Side-chain substitutions in a nanobody directed at a DUF465 domain-containing protein

The target was a DUF465 domain-containing protein, represented by the sequence: MQTAKYTELPNVTQHLSIQQLEQEHSLYDRRLDTLRSKLFLTEPEKLEEIRLKKLKLSLKDEMERLRRMEASDSQH

The starting nanobody, numbered sequentially like the target, was: QLQLVESGGGLVQAGGSMRLSCAASRNLFGFEVGWHRQAPGKQRELVAKILLDETDYADSVKGRFTISRDNTKNTVYLQMNSLKVEDTAVYYCAATFIMLKYSYWGQGTQVTVSS

Here is the predicted structure of the unmutated complex.
């Protein structure tokens, strides 16, 4: 029941933490390592590899932006 | 901080069209972005989602609704055509980490379709 309460109506600005981004990025790395260790990839797996590489880059860029923003905010 | 702000809702006649916008305070390209809706007395349901360039829709809206993304404006849209009274709901934008399955939600925008 706790999950339904949070999924229904978050009514405030939600924090995007660097730790969450790092966790998601690490999960992409683990999946990519698994795919790269296989002798043969299916067509869906080849597409997944391409997708994960793009998502991984997007998360790295966002982590850098967030770190820059937090550093700037703390100087004020 | 991640803020998602839905806009574009309101009252519309059945058969009409409406475009919802989900504006984000940060880049959403690394997230799966979805539109969900919740009608009174019903559970919230996924309507449409986009991940990178890949889209998917609930059967109830296929052919009538289109999700799209403006890569330069941190904004995701839901174009709703051929609206029915059954589409009446609060529509929510959500950005989801696809591996952690953690979602960030907007406050919602009311769409009311009158017969």
């Amino acid at each position: 029941m706790q999950t339904a309460k949070y999924t229904e109506l978050p009514n405030v600005t939600q924090h995007l933490s660097i730790q969450q981004l790092e966790q998601e990025h690490s999960l992409y790395d683990r999946r990519l390592d698994t795919l790269r260790s296989k002798l043969f990839l299916t067509e869906p797996e080849k597409l997944e590899e391409i997708r994960l590489k793009k998502l991984k880059l997007s998360l790295k860029d966002e982590m850098e932006r967030l770190r820059r923003m937090e550093a700037s905010d703390s100087q004020h | 901080q991640l803020q998602l702000v839905e806009s574009g809702g309101g009252l519309v006649q059945a058969g009409g069209s409406m475009r919802l916008s989900c504006a984000a305070s940060r880049n959403l390209f690394g997230f799966e972005v979805g539109w969900h809706r919740q009608a009174p007395g019903k559970q919230r349901e996924l309507v449409a989602k986009i991940l990178l360039d890949e889209t998917d829709y609930a059967d109830s809206v296929k052919g009538r609704f289109t999700i799209s993304r403006d890569n330069t404006k941190n904004t995701v849209y839901l174009q709703m055509n051929s609206l029915k009274v059954e589409d009446t709901a609060v529509y929510y934008c959500a950005a989801t980490f696809i591996m952690l399955k953690y979602s960030y939600w907007g406050q919602g925008t009311q769409v009311t379709v009158s017969s």

No measured data entered this work, and every structure and outcome described is a computed prediction.

Owing to I98Y+Y104F, the first step, the complex was predicted to weaken greatly relative to the starting design, which remained the baseline. In the binder's CDR3, I98 had rested against target Y28 and L55 while its backbone bonded to E24, and binder Y104 had lain against target Q14 and hydrogen-bonded to Q20. The variant could not be placed reliably. A bulkier ring at 98 or the missing hydroxyl at 104 may have been responsible.

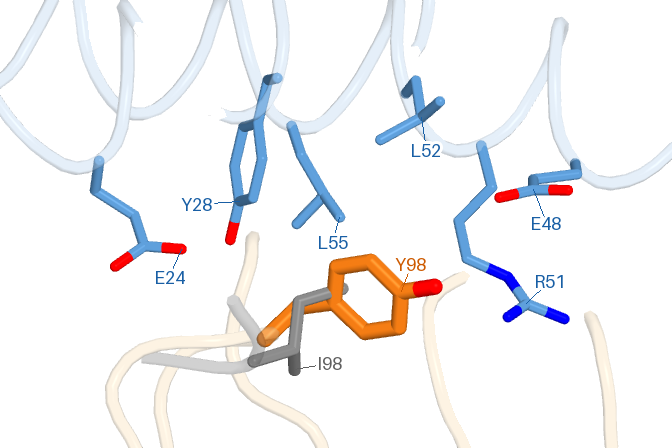
The I98Y substitution, with the old side chain in gray, the new one in orange, and target residues including E24, Y28 and L55 in blue. In every panel, a dashed line is a polar contact in that particular model; the text counts only contacts that most of the models share.

Predicted binding after F31D+S103D+Y104N was far worse than that of the baseline, and no dependable pose emerged. Binder F31 had packed against target L16, whereas binder S103 had no regular partner. Exchanging the rings at 31 and 104 for short polar groups plausibly removed packing around target Q14 and L16.

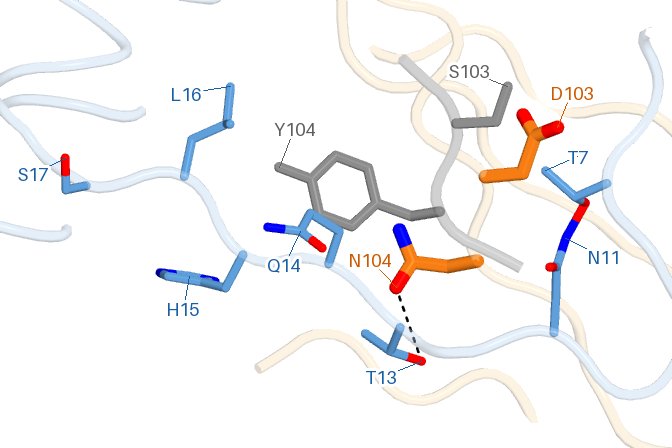
Y104N and S103D, shown with target residues including T13, Q14, H15 and L16.

If N27M+Y104D was introduced, the nanobody was expected to bind less well, and the baseline was kept. Binder N27 had only grazed target E62, so the loss of the tyrosine's contacts with target Q14 and Q20 seemed the likelier cause, although the variant's placement was too uncertain to confirm this.

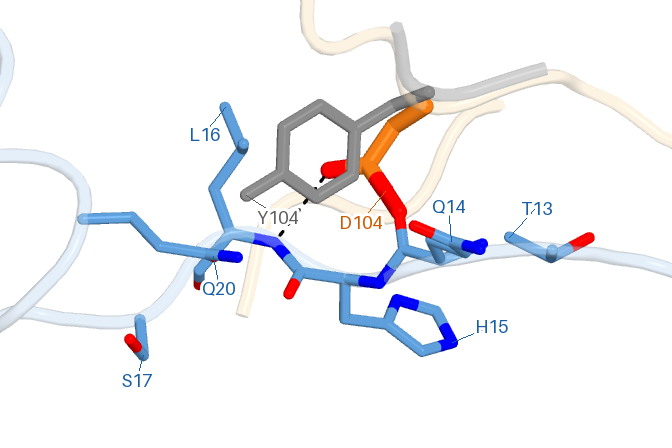
Y104D, shown with target residues including Q14, L16 and Q20.

With M99K+L100Y, the modelled complex weakened sharply and had no well-defined arrangement. Both original residues had hydrogen-bonded through their backbones to target E24. The methionine had also lain among target E24, L27, Y28, R31 and L52, and the leucine against Q23, E24 and L27. Lysine would bring a positive charge into a partly nonpolar site near target R31, and tyrosine might have fitted poorly against the helix.

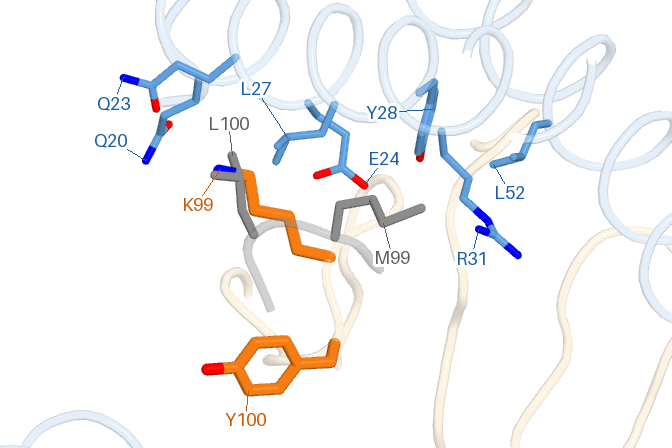
M99K+L100Y laid onto the baseline pose, with target residues including Q23, E24, L27 and R31.

Computed binding after R26W+F29M was on par with that of the baseline, and the pair was not retained. In CDR1, R26 had formed a salt bridge with target E62, whereas tryptophan leaned on both E62 and L16. Binder position 29 stayed at the fringe of target L55 and S58. Elsewhere, binder L2 gained contact with target L16, and binder L51 lost contact with target R51. New nonpolar packing may have offset what was given up.

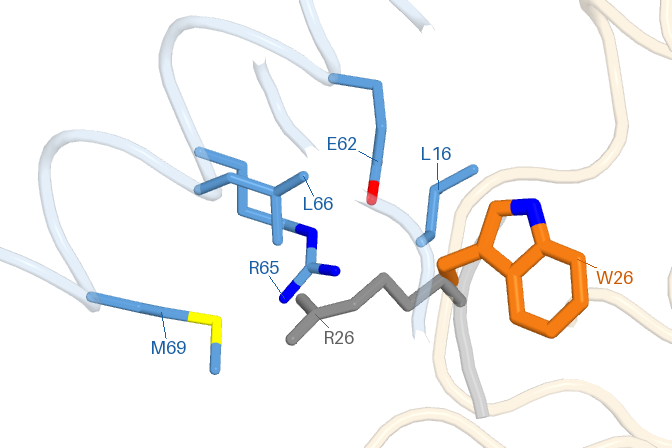
R26W, shown with target L16, E62, R65, L66 and M69.

When F29V+I98D+Y104R was made, the nanobody was predicted to bind far more poorly, with no trustworthy pose. Aspartate at 98 would replace a nonpolar contact with target Y28 and L55 by a negative charge close to E24, and arginine at 104 would remove the ring beside target Q14. Either seemed a likelier cause than the change at the peripheral position 29.

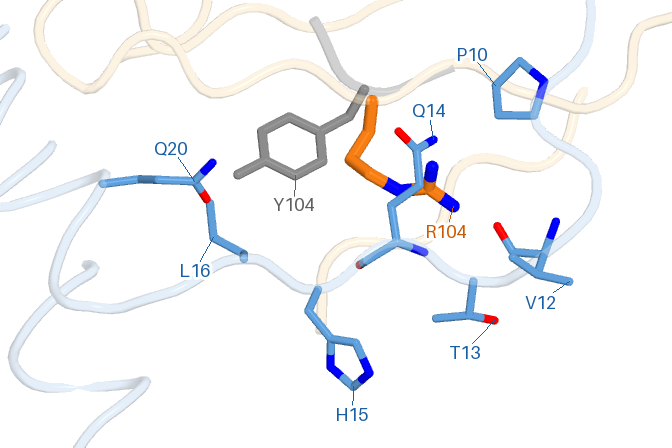
Y104R laid onto the baseline pose, with target residues including Q14, H15, L16 and Q20.

Owing to L51Y alone, the predicted complex became much weaker. This CDR2 leucine had packed against target R51 and L55, and the tyrosine variant could not be positioned with any certainty. The loss belonged to a single substitution, which suggested that this part of the helix accommodated a compact aliphatic group better than a long, rigid ring.

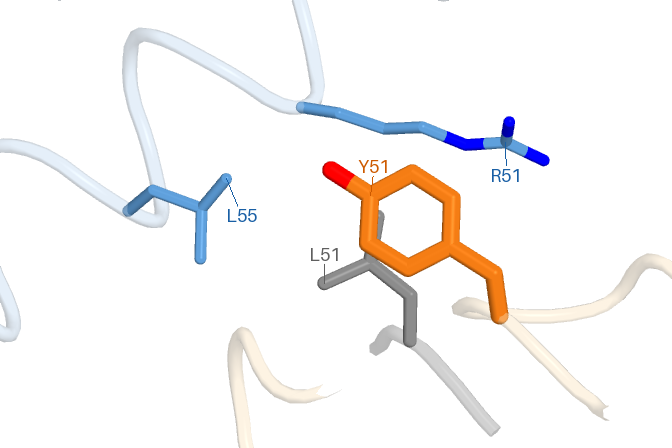
L51Y, shown with target R51 and L55.

Modelled binding after F97I+Y102L fell far below that of the baseline. Binder F97 had sat among target L16, Q20, L21 and E24, while binder Y102 had only brushed target Q20. The new contacts could not be established. Isoleucine branches next to the backbone and may have distorted the loop beside target E24, although the step did not separate its effect from that of Y102L.

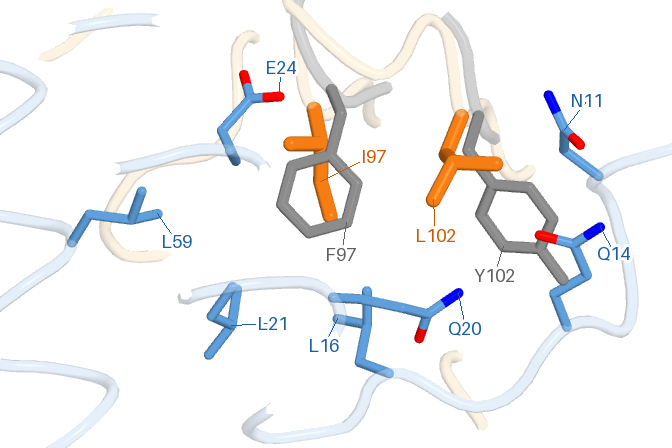
F97I+Y102L, shown with target residues including L16, Q20, L21 and E24.

If G30H+L51W+Y104M was introduced, the nanobody was expected to bind worse, and its pose was again unresolved. Binder G30 had lain just within reach of target Y28, L55 and S58. Tryptophan put another large ring at 51, and methionine could not reproduce the hydrogen bond from the tyrosine to target Q20. Both were plausible costs, while the part played by histidine was unknown.

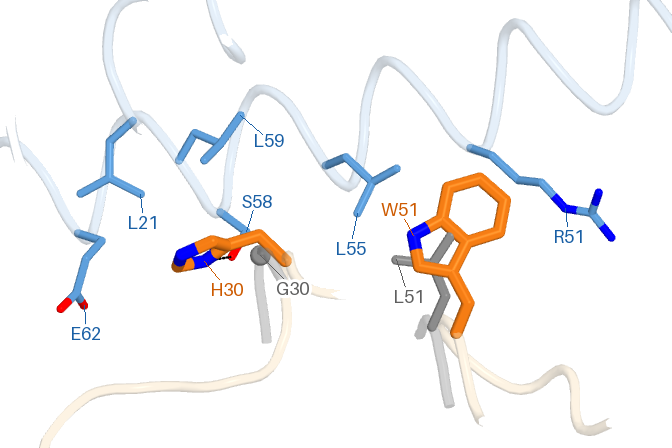
G30H and L51W, shown with target L21, R51, L55, S58, L59 and E62.

As a result of L52R+E54D+Y102H, the computed complex weakened greatly, leaving the starting design as the baseline. Binder L52 had rested on target R51, K54 and L55, and binder E54 had formed a salt bridge with target R51. No reliable pose was obtained, but arginine would probably be repelled by this basic patch, and the shorter aspartate might not reach its partner. Binder Y102 had little direct contact to lose.

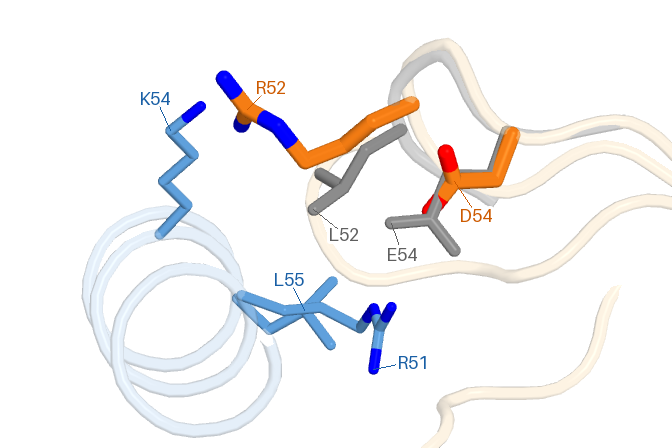
L52R and E54D laid onto the baseline pose, with target R51, K54 and L55.

Predicted binding after F29S+F97L+S103T was far better than that of the baseline, and this variant took its place. Binder L97 kept the contacts with target L21 and E24 but gave up those with L16 and Q20. Binder S29 remained marginal to target L55 and S58, T103 now grazed target Q14, and binder I98 no longer packed against target Y28. These sparser contacts did not explain the gain. Leucine, smaller than phenylalanine and branched further out than isoleucine, may have let CDR3 settle more comfortably, but no substitution could be credited individually.

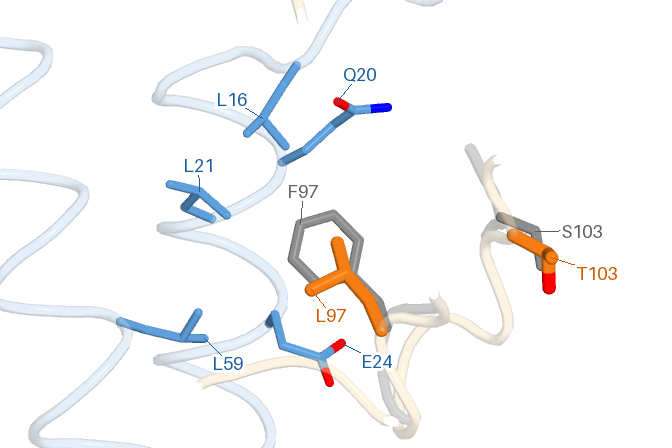
F97L and S103T, shown with target L16, Q20, L21, E24 and L59.

When G30T+L100Y was added to the new baseline, the nanobody was predicted to bind far worse, and the pair was dropped. Threonine reached target S58 and L59, which glycine had scarcely met. Tyrosine kept the backbone bond to target E24 and hydrogen-bonded to Q23, but lost the leucine's packing against Q20, E24 and L27. Binder R26 also gained contact with target L66, and binder Y104 bonded to the backbone of target H15. The lost packing at 100 was the more evident cost, in keeping with the earlier variant containing L100Y, though neither step isolated it.

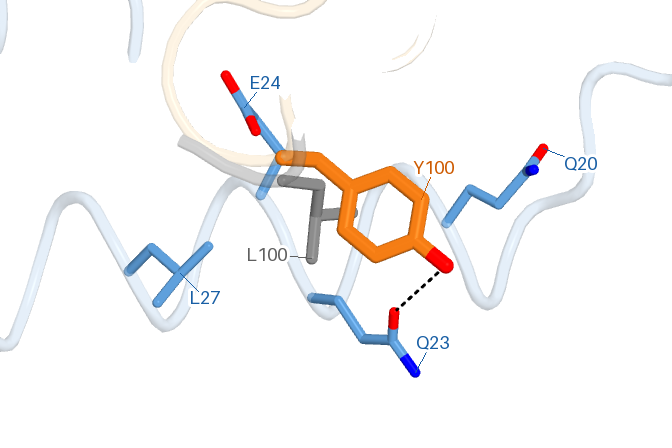
L100Y, shown with target Q20, Q23, E24 and L27.

With R26H, the modelled complex stayed about as stable as before, and the baseline was unchanged. The arginine by now only skimmed target L16, E62, L66 and M69. Histidine settled against L16 and L66, and binder L2 also met target L16, but these additions brought no clear advantage.

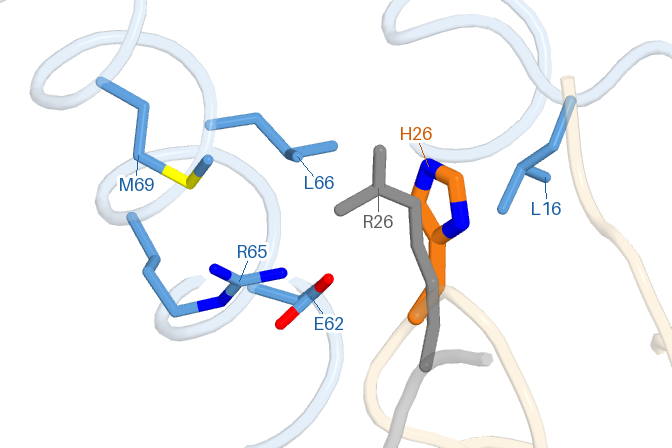
R26H, shown with target L16, E62, R65, L66 and M69.

Computed binding after G30F was better than that of the baseline, and the substitution was carried forward. Where glycine had made only glancing contact, the phenyl ring packed against target L21, S58, L59 and E62. It appeared to fill a vacant, partly hydrophobic space between two helical segments of the target.

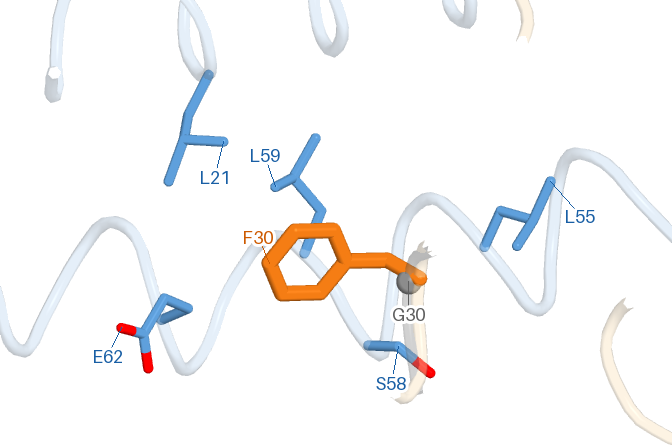
G30F, shown with target L21, L55, S58, L59 and E62.

If T103R was made, the nanobody was expected to bind about equally well, so threonine was retained. It had hardly reached target Y6 and Q14, whereas arginine lay against Y6 and formed a backbone-to-backbone hydrogen bond with T7. Binder K101 gained the same kinds of contact, and binder Y102 met target T7. The cost of ordering the target's possibly flexible N-terminal stretch may have cancelled the benefit.

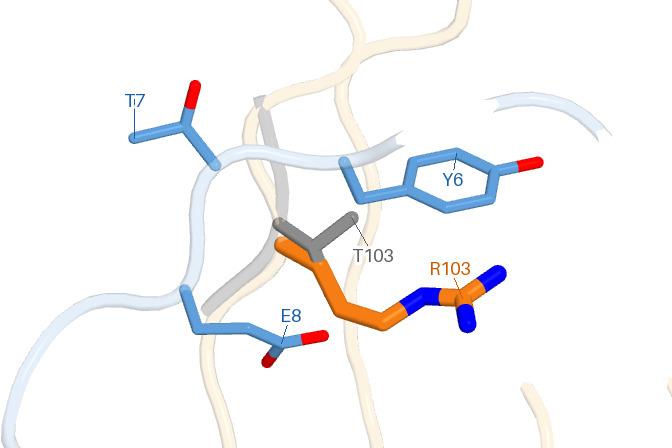
T103R, shown with target Y6, T7 and E8.

Owing to L97K, the complex was predicted to weaken severely, and the substitution was discarded. In the baseline, the leucine had packed against target E24, while the lysine variant had no credible pose. Although lysine could in principle pair with that glutamate, its charge would probably have been partly buried near target L21, or have disturbed the neighbouring backbone bonds to E24.

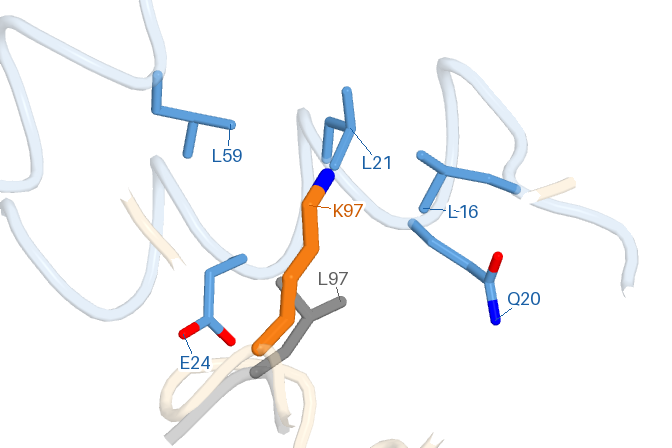
L97K laid onto the baseline pose, with target L16, Q20, L21, E24 and L59.

Predicted binding after R26I+Y102L surpassed that of the baseline, and both substitutions were kept. Binder R26 had stood near the like charge of target R65, whereas isoleucine packed against target L16. Binder L102 rested on target Q20, which the tyrosine had merely brushed. Binder N27 gained contact with target E62, and binder F31 lost its contact with target L16. Relief of repulsion and closer packing may both have contributed. The result also suggested that F97I had been the damaging member of F97I+Y102L, although the background differed.

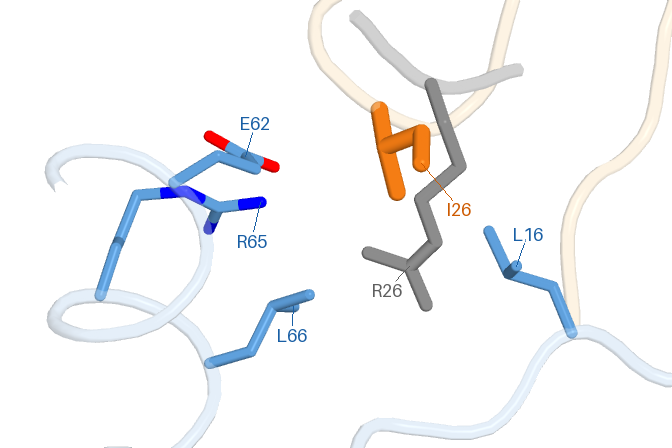
R26I, shown with target L16, E62, R65 and L66.

The best design overall thus carried R26I+F29S+G30F+F97L+Y102L+S103T. It had a confidently modelled interface and was predicted to bind far better than the starting nanobody. Its sequence was: QLQLVESGGGLVQAGGSMRLSCAASINLSFFEVGWHRQAPGKQRELVAKILLDETDYADSVKGRFTISRDNTKNTVYLQMNSLKVEDTAVYYCAATLIMLKLTYWGQGTQVTVSS

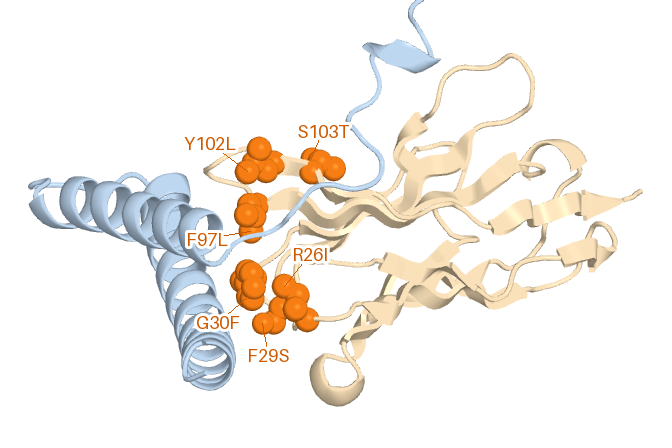
The whole final complex, with the target in pale blue, the binder in pale orange, and the side chains that differ from the start as orange spheres.

Taken together, the predictions favored a CDR3 that presented the backbone of binder residues 98 to 100 to target E24 and surrounded it with nonpolar, non-aromatic side chains. Binder L97 met target L21, I98 met L55, M99 met L27 and Y28, and L100 and L102 met Q20. Tyrosine was preferred at binder position 104, where it packed against target Q14 and L16 and hydrogen-bonded to Q20. Every variant lacking it fared worse, though each carried other changes.

In CDR1, the predictions favored phenylalanine at 30, reaching target L21 and L59, which was the only gain traced to a single substitution. Position 26 was tolerant, with isoleucine against target L16 in the best design, and serine at 29 ended up hydrogen-bonded to target S58. In CDR2, they favored keeping leucines at 51 and 52 against target R51 and L55, with glutamate at 54 to pair with R51.

The predictions argued most directly against lysine at binder position 97 and tyrosine at 51. Combined substitutions also cast doubt on isoleucine at 97, charged residues at 98 or 99, tyrosine at 98 or 100, and arginine at 52. Extra contacts with the target's N-terminal stretch brought no predicted gain, and the fit of nonpolar side chains against its helices appeared to matter more than the breadth of the interface.